# Fitting a nanobody to the helices and strands of a NIPSNAP domain

A surface that mixes arginines and amides with aromatic and aliphatic side chains poses an awkward problem: a binder must cover the greasy parts without stranding polar groups away from water. The target here, a NIPSNAP domain-containing protein from Gammaproteobacteria, presented such a surface.

Target sequence: MKIVELREYRIKPGKTAEWLSWMREELLPYQRSKGMIIIDTYVRQNEDGSDSFIWLREFASESVRQQVYANTYDQWWVTNIRPRVFTLIEEDSISVKLLQPVEL

Starting nanobody: QWQLVESGGGLVQAGGSLRLSCTASGFTFSKYLMGWYRQTAGNEREWVAFIAGDGNANYADSVKGRFTISRDNAKNTVYLQMNSLKPEDTAVYYCAAIDTSNIPSLGVLFYWGQGTPVTVSS

Backbone model:
């Protein structure tokens, strides 16, 4: 059963341009190369002046999601990529919701 | 506490076969993604195969058609049947249990066995 993953991250103050540039130039190409399907990406300006990054990812099944995760978020990513993510994104702000697509 | 023990490695001639086993203890692993990786000296671990709790399997291109991953959830055991072995398959083979449930942390948790060496002679 197809799964859509809705993700939201609060971006640290002053870091939106750096985050978006890095996502465009490096992180999205990397994640796509591991089998990730990205539907859309968004920025929301919050009332307090901060920005949040919101994006949707798609997986053909939970099994496929597990395998893509294992290939993408491995030890190399945790060691070499994740620390920089947390210089740009507030870690405790990460929200993830799993959605079932519906046809209307 | 998770513990993974691999067995079945050894020396084999090119064209031969080996069957690796990996037994998990201290838990029931039927819902975990299981995998095999391999590593040669001076290189990073290379993914070989995954098998999900429902039996869905996927393979690296370099081993497709030659290797088969399977699991016996009642015995907490995952297997790698390696056929038509080549000298380039020489490596230490590692079993992995992969916990993908900690999604907000932006990382999966890998639990590794100690490895079983495989040597394929020409």
């Amino acid at each position: 059963m197809k799964i859509v993953e809705l993700r939201e991250y609060r971006i640290k103050p002053g870091k939106t341009a750096e985050w978006l540039s890095w996502m465009r130039e490096e992180l999205l190409p990397y994640q796509r190369s591991k089998g990730m399907i990205i539907i859309d990406t968004y920025v929301r300006q919050n009332e307090d002046g901060s920005d949040s990054f919101i994006w949707l990812r798609e997986f053909a099944s939970e099994s496929v999601r597990q395998q893509v995760y294992a290939n993408t978020y491995d030890q190399w990513w945790v060691t070499n990529i994740r620390p920089r993510v947390f210089t740009l994104i507030e870690e405790d702000s990460i929200s993830v919701k799993l959605l079932q697509p519906v046809e209307l | 506490q998770w513990q993974l023990v691999e067995s079945g490695g050894g020396l084999v001639q090119a064209g031969g076969s080996l069957r690796l086993s990996c037994t998990a203890s201290g838990f029931t692993f039927s819902k975990y993604l299981m995998g095999w990786y391999r590593q040669t000296a001076g290189n990073e671990r290379e993914w070989v195969a995954f098998i999900a709790g429902d039996g869905n399997a996927n393979y690296a291109d370099s081993v497709k058609g030659r290797f088969t991953i399977s699991r016996d959830n009642a015995k907490n055991t995952v297997y790698l049947q390696m056929n038509s072995l080549k000298p380039e398959d020489t490596a230490v083979y590692y079993c992995a249990a992969i916990d993908t449930s900690n999604i907000p942390s932006l990382g999966v948790l890998f639990y590794w066995g100690q490895g079983t060496p495989v040597t394929v002679s020409s």

Numbering runs sequentially along each chain, not by an antibody scheme. All structures and outcomes came from comparing computed models, not from measurement. Each variant was made from, and judged against, the baseline, meaning the best design so far.

## The helical face around target Ala70

Binder Ile98, in CDR3, rested on target Ala70 and was changed to Phe. The variant was predicted to bind far worse. It had no reliable placement, though a ring may be too bulky here.

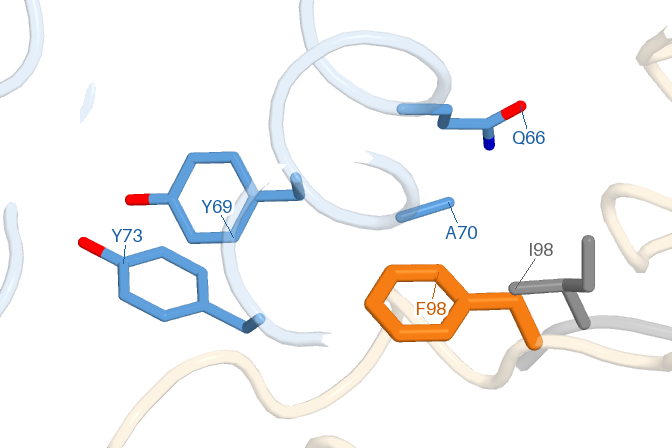
Ile98 to Phe near target Tyr69, Ala70 and Tyr73, with the old side chain gray, the new one orange and target residues blue. Here and below, any dashes link polar atoms that lie close in one sampled model; only those that persist from model to model count as bonds in the text.

Leu33 to Asn in CDR1 came with Phe50 to Asp in CDR2. The leucine had lain against target Gln66 and Gln67, the phenylalanine against Gln67, Ala70 and Asn71. The pair greatly destabilized the modelled complex. No trustworthy pose emerged; lost nonpolar cover over the helix is a plausible cause.

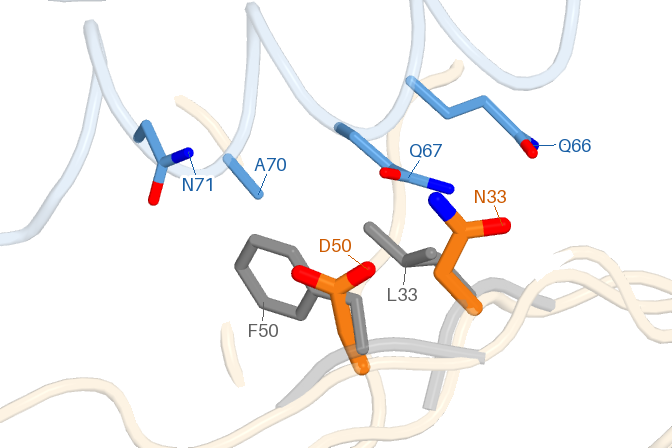
Phe50 to Asp and Leu33 to Asn, overlaid on the earlier pose beside target Gln66, Gln67 and Asn71.

The next variant combined Phe50 to Leu, Ala52 to Val, Asp54 to Asn and Phe110 to Val. Phe50 had covered the helix, Ala52 had met target Ser63, Asp54 had grazed it, and Phe110 had leaned on target Asp74. Predicted potency fell sharply. With the pose uncertain, no single change could be blamed.

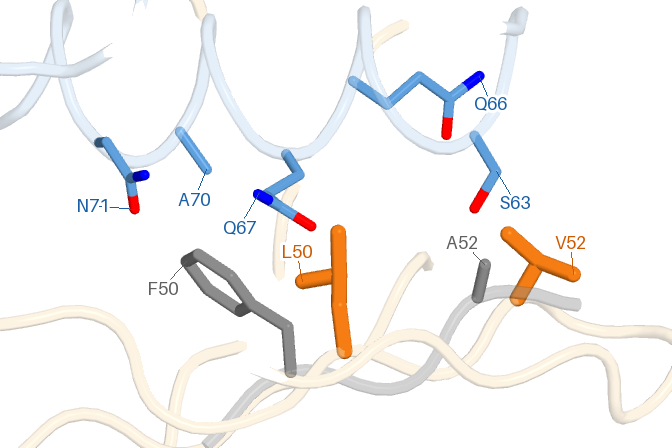
Phe50 to Leu and Ala52 to Val beside target Ser63, Gln67 and Asn71.

Phe50 to Trp was joined by Thr100 to Tyr, Ser105 to Asp and Val108 to Ile. Thr100 had hydrogen-bonded to target Gln66, while the backbones of Ser105 and Val108 bonded to target Arg82 and Tyr73, respectively. The computed outcome was a steep decline. Contacts were unresolved, but three enlarged side chains may have crowded the helix.

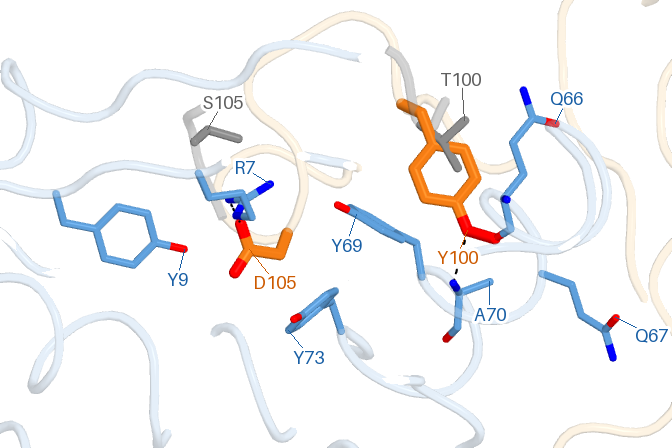
Thr100 to Tyr and Ser105 to Asp near target Arg7, Gln66 and Tyr69.

Ile98 to Asp revisited the contact with target Ala70. The predicted grip loosened greatly, leaving no dependable pose. Burying a carboxylate is probably costly, and together with the Phe result this suggests a preference for a moderate aliphatic side chain.

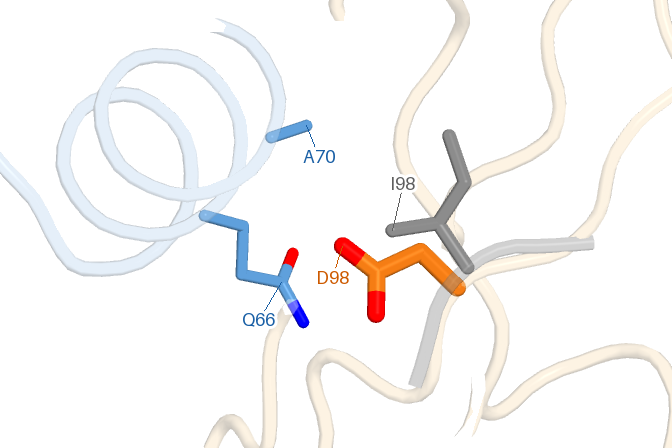
Ile98 to Asp, overlaid on the earlier pose beside target Gln66 and Ala70.

## CDR3 between the helices and strands

Ala52 to Ser, Thr100 to Ile, Ile103 to Leu and Val108 to Pro came together. Ala52 had touched target Ser63 and the other three target Tyr69, with Ile103 also reaching Val96. This variant was expected to bind worse. Its placement was doubtful, though proline, lacking an amide hydrogen, could have disrupted backbone pairing with target Tyr73.

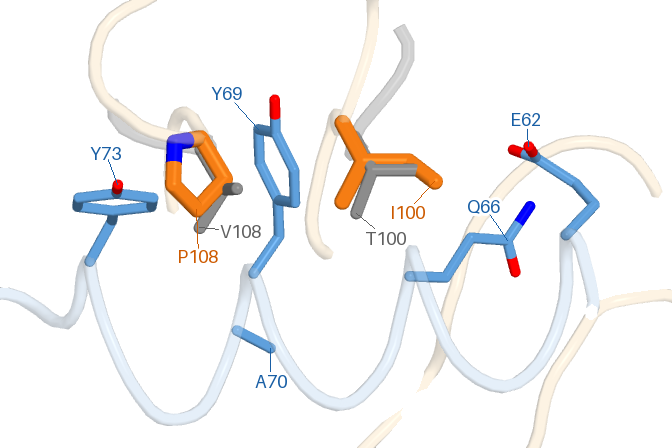
Val108 to Pro and Thr100 to Ile near target Gln66, Tyr69 and Tyr73.

Gly107 to Ile was paired with Phe110 to Leu. The glycine had skimmed target Tyr73, Val78 and Arg82, and the phenylalanine had met Asp74. The modelled complex was destabilized, without a clear pose. The loop may need glycine's flexibility, but that was not isolated.

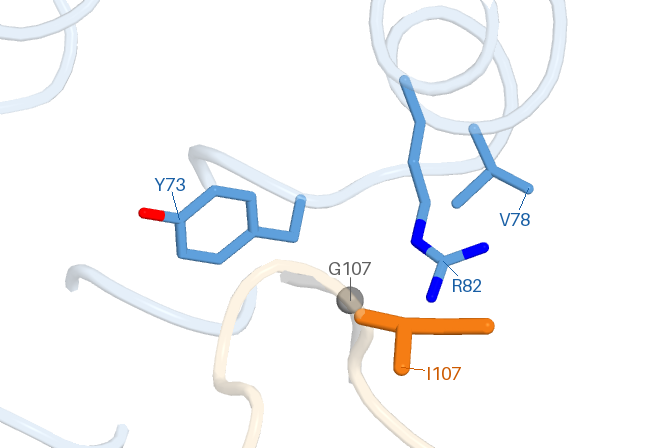
Gly107 to Ile beside target Tyr73, Val78 and Arg82.

Phe50 to Tyr accompanied Leu106 to Ser. The ring had covered target Gln67, Ala70 and Asn71, and the leucine target Trp77, Phe86 and Ile94. The binder was predicted to be more potent, and both changes entered the baseline.

Tyr50 kept its packing and added a hydrogen bond to target Asn71, while Ser106 bonded to target Arg7 and Arg57 and touched Tyr73. Binder Asn58 gained a bond to target Gln67, Thr100 switched its bonding from target Gln66 to Arg65, and Val108 lost its backbone pairing. The new polar contacts probably outweighed the losses, though neither change can be credited alone.

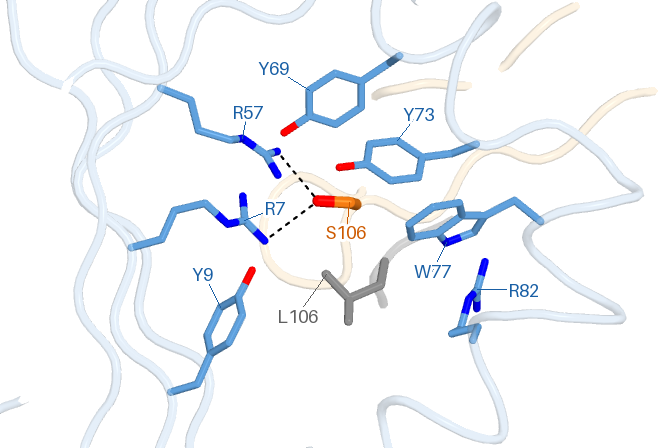
Leu106 to Ser among target Arg7, Arg57, Tyr73 and Trp77.

Ser105 to Asp came with Phe110 to Thr. Ser105 now had no consistent partner, whereas Phe110 lay on target Ala70 and Asp74. The result was a large decline in computed binding. No pose was secure enough to separate the added charge from the missing ring.

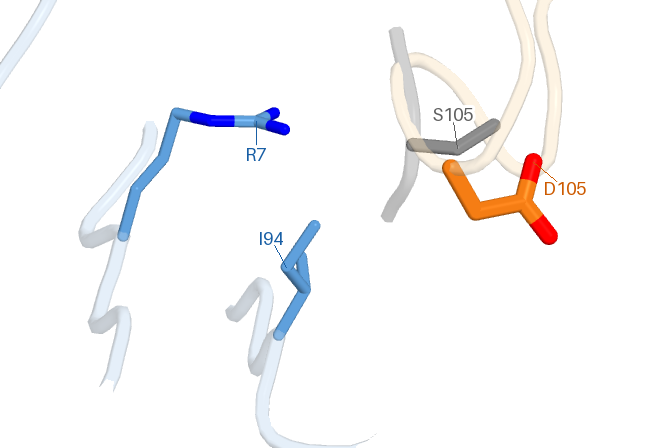
Ser105 to Asp near target Arg7 and Ile94.

## The strands around target Arg7

Ile103 to Glu and Pro104 to Ile altered two residues whose backbones bonded to target Arg7; Ile103 also touched target Arg65 and Leu98. The modelled grip loosened. Glu103 kept its backbone bond but lost the packing, and Ile104 traded its bond for contact with target Ile94. Losing nonpolar contact at 103 likely contributed.

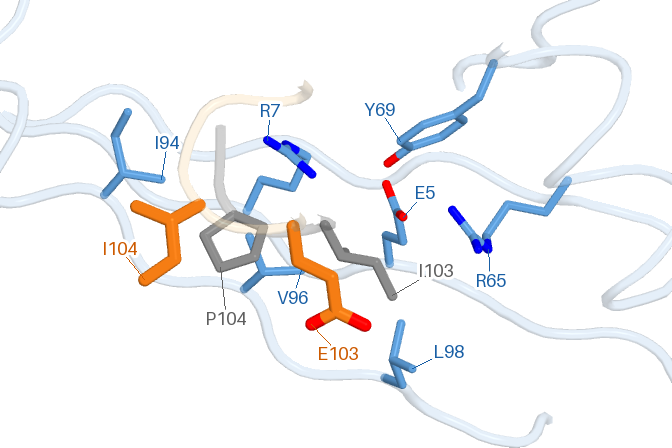
Ile103 to Glu and Pro104 to Ile near target Arg7, Ile94 and Leu98.

Pro104, with its backbone bond to target Arg7, was then changed alone to Lys. This variant was predicted to bind far better and became the baseline. Lys104 both kept the bond and lay against target Ile94. Its long methylene chain or freer backbone may explain the gain; no salt bridge appeared.

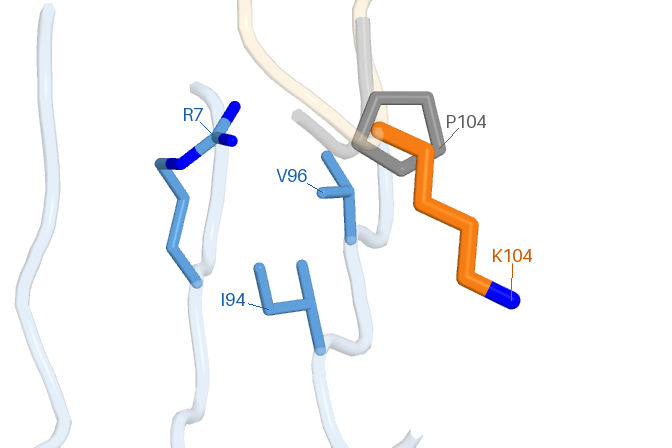
Pro104 to Lys beside target Arg7, Ile94 and Val96.

## CDR2 and the tip of CDR3

Tyr50 to Ser, Lys104 to Val, Ser106 to Tyr and Phe110 to Ile were combined. On the target, Tyr50 had bonded to Asn71, Lys104 to Arg7, and Ser106 to Arg7, Arg57 and Arg82, while Phe110 covered Ala70 and Asp74. The predicted complex was strongly destabilized. It lacked a credible pose, perhaps because several anchors were disturbed at once.

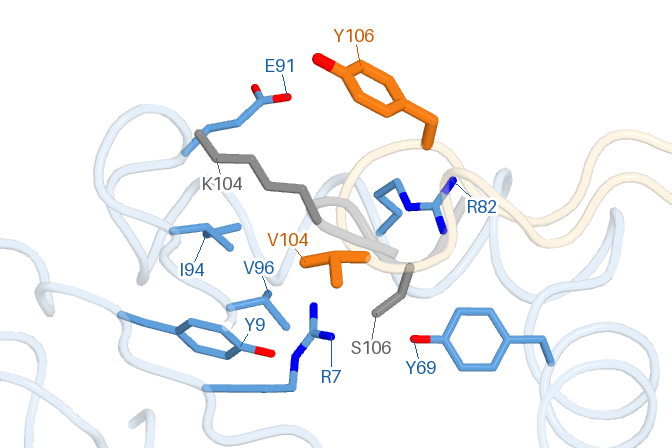
Ser106 to Tyr and Lys104 to Val, overlaid on the earlier pose near target Arg7, Arg82 and Ile94.

Another variant carried Gly53 to Asn, Asn56 to Leu, Ile103 to Leu and Ser106 to Leu. Gly53 had no regular partner, Asn56 touched target Ser63, Ile103 lay on target Tyr69, Val96 and Leu98, and Ser106 held the arginines. Expected potency rose, and all four changes were carried forward.

The restored Leu106 nestled against target Arg82, Val85, Phe86 and Ile94, its backbone bonding to Trp77. Leu56 added a backbone bond to target Gln67, Leu103 kept the same partners, and Asn53 remained unengaged. Binder Asp54 bonded to target Ser63, and Val108 touched target Ala70 and regained its pairing with Tyr73, although Lys104 lost its Arg7 bond and Phe110 its Ala70 contact. Refilling the hydrophobic patch plausibly helped, but the credit belongs to the set.

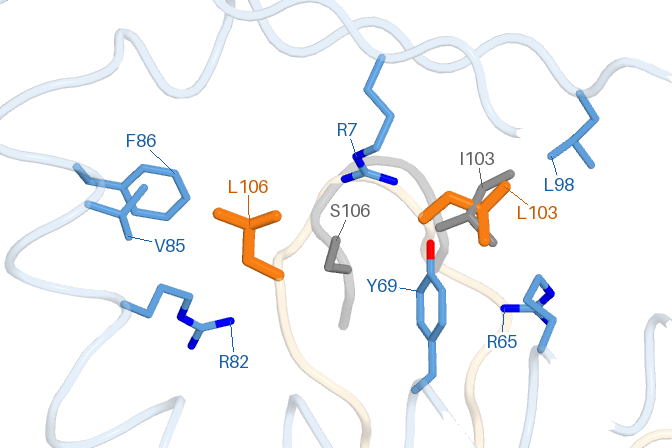
Ser106 to Leu and Ile103 to Leu among target Tyr69, Val85, Phe86 and Leu98.

Tyr50 to Gly, Leu103 to Phe, Ser105 to Pro and Leu106 to Asp followed. These residues had engaged, respectively, the target's Asn71 helix, its strands, Arg82 and the Phe86 patch. Computed binding declined severely, with no settled pose. Removing a ring and putting charge into a greasy patch were both likely liabilities.

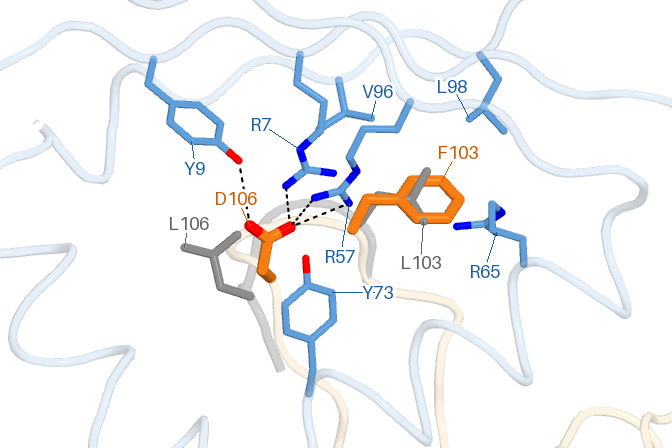
Leu106 to Asp and Leu103 to Phe near target Arg7, Arg57 and Val96.

## Around target Tyr69 and Arg65

Val108, which sat against target Tyr69, Ala70 and Tyr73, was changed to Phe. The predicted grip loosened greatly. Phe108 kept the backbone pairing with Tyr73 but lost Ala70, and binder Ser105 lost its bond to target Arg82. The larger ring probably displaced the loop.

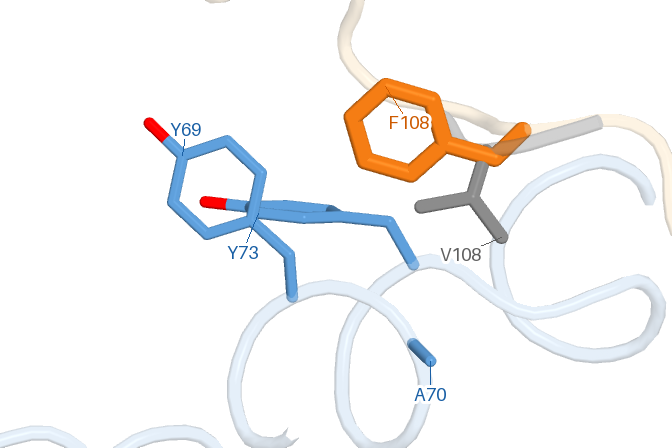
Val108 to Phe against target Tyr69, Ala70 and Tyr73.

Asn58 to Gly, Thr100 to Val, Leu103 to Ile and Leu106 to Ile were made together. Asn58 had brushed target Gln67, Thr100 had bonded to target Arg65 through side chain and backbone, and the leucines had covered the strands and the Phe86 patch. The variant was modelled as binding far worse. Val100 lost the Arg65 bonds and target Tyr69, Ile106 shifted from target Arg82 and Val85 toward Tyr73 and Trp77, and Val108 left Ala70. Positions 58 and 103 kept their contacts, so suspicion falls on the missing hydroxyl and the altered branching at 106.

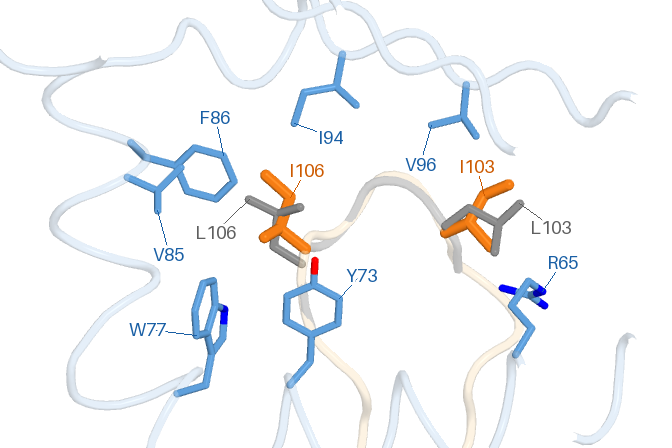
Leu106 to Ile and Leu103 to Ile among target Trp77, Phe86, Ile94 and Val96.

Leu33 to Ser and Tyr50 to Ile altered residues that together covered target Gln66, Gln67 and Ala70 and bonded to Asn71. The computed complex was less stable. Ser33 found a hydrogen bond to Gln66, but Ile50 retained only Gln67, so the new bond apparently did not repay the losses.

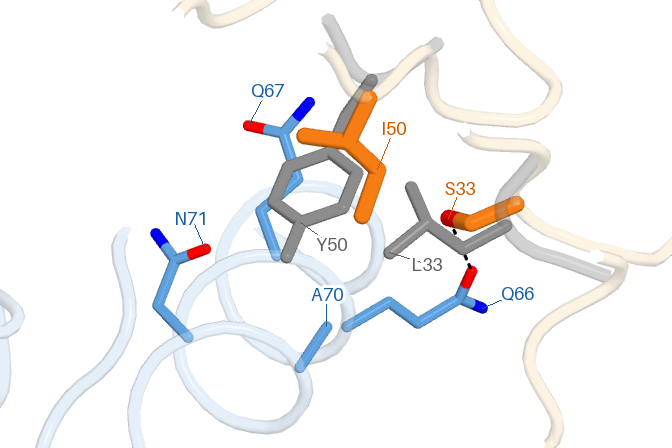
Tyr50 to Ile and Leu33 to Ser beside target Gln66, Gln67, Ala70 and Asn71.

Ala52 to Gly came with Thr100 to Pro. Ala52 had rested on target Ser63, and Thr100 had engaged target Arg65, Gln66 and Tyr69. Predicted potency dropped steeply. Gly52 only grazed the helix, Pro100 kept just Gln66, and Val108 slipped off target Ala70. As with valine at 100, losing the Arg65 bonds probably mattered.

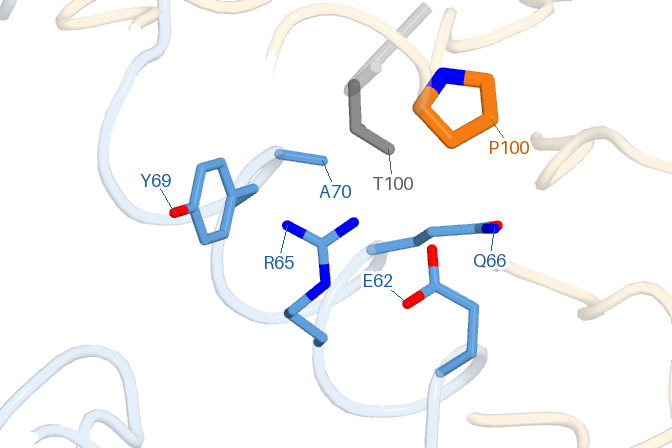
Thr100 to Pro near target Arg65, Gln66 and Tyr69.

Leu103 to Ile, Lys104 to Pro, Gly107 to Ile and Val108 to Ile were combined in CDR3. The first two had covered the target's strands, Gly107 had skimmed target Tyr73, Val78 and Arg82, and Val108 had paired with Tyr73. The outcome was a large predicted decline. Pro104 bonded to target Arg7 and touched Val96, but Ile103 left the strands and Ile108 lost the backbone pairing. Binder Tyr50 and Thr100 also lost their hydrogen bonds, suggesting a shift across the interface.

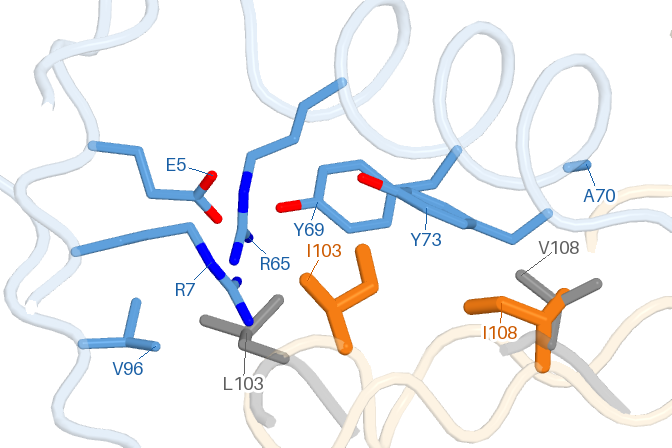
Leu103 to Ile and Val108 to Ile near target Arg7, Arg65, Tyr69 and Tyr73.

## The interface as a whole

The best design carried Phe50 to Tyr, Gly53 to Asn, Asn56 to Leu, Ile103 to Leu and Pro104 to Lys. It was predicted to bind far better than the start, with a confidently modelled interface.

Final sequence: QWQLVESGGGLVQAGGSLRLSCTASGFTFSKYLMGWYRQTAGNEREWVAYIANDGLANYADSVKGRFTISRDNAKNTVYLQMNSLKPEDTAVYYCAAIDTSNLKSLGVLFYWGQGTPVTVSS

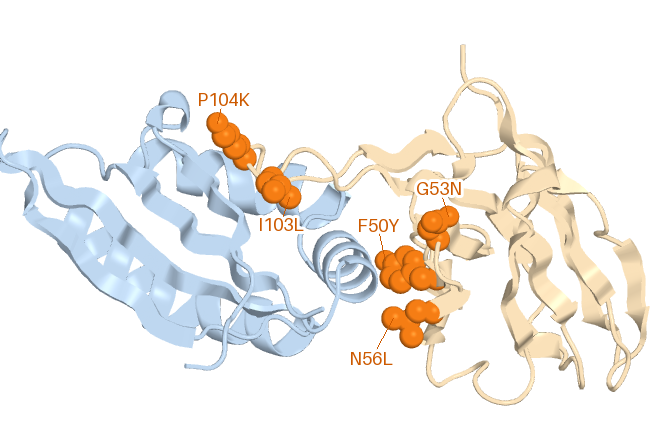
The final complex, with the target pale blue, the binder pale orange and side chains differing from the start as orange spheres.

Along the target's helical face, the predictions favored nonpolar cover from binder Leu33, Ala52 and Ile98, with hydroxyls at Tyr50 and Thr100 to meet target Asn71 and Arg65. Over the strands and neighboring patch, they favored leucines at 103 and 106, although serine at 106 found an alternative polar arrangement. Lysine over proline at 104 was the only gain traced to a single change, and a compact valine suited 108.

The clearest things to avoid were a ring or an acid at 98 and a ring at 108. With less certainty, because the changes came in groups, the predictions also disfavored losing the ring at 50 or 110, the hydroxyl at 100 or the glycine at 107, and placing acids at 103, 105 or 106.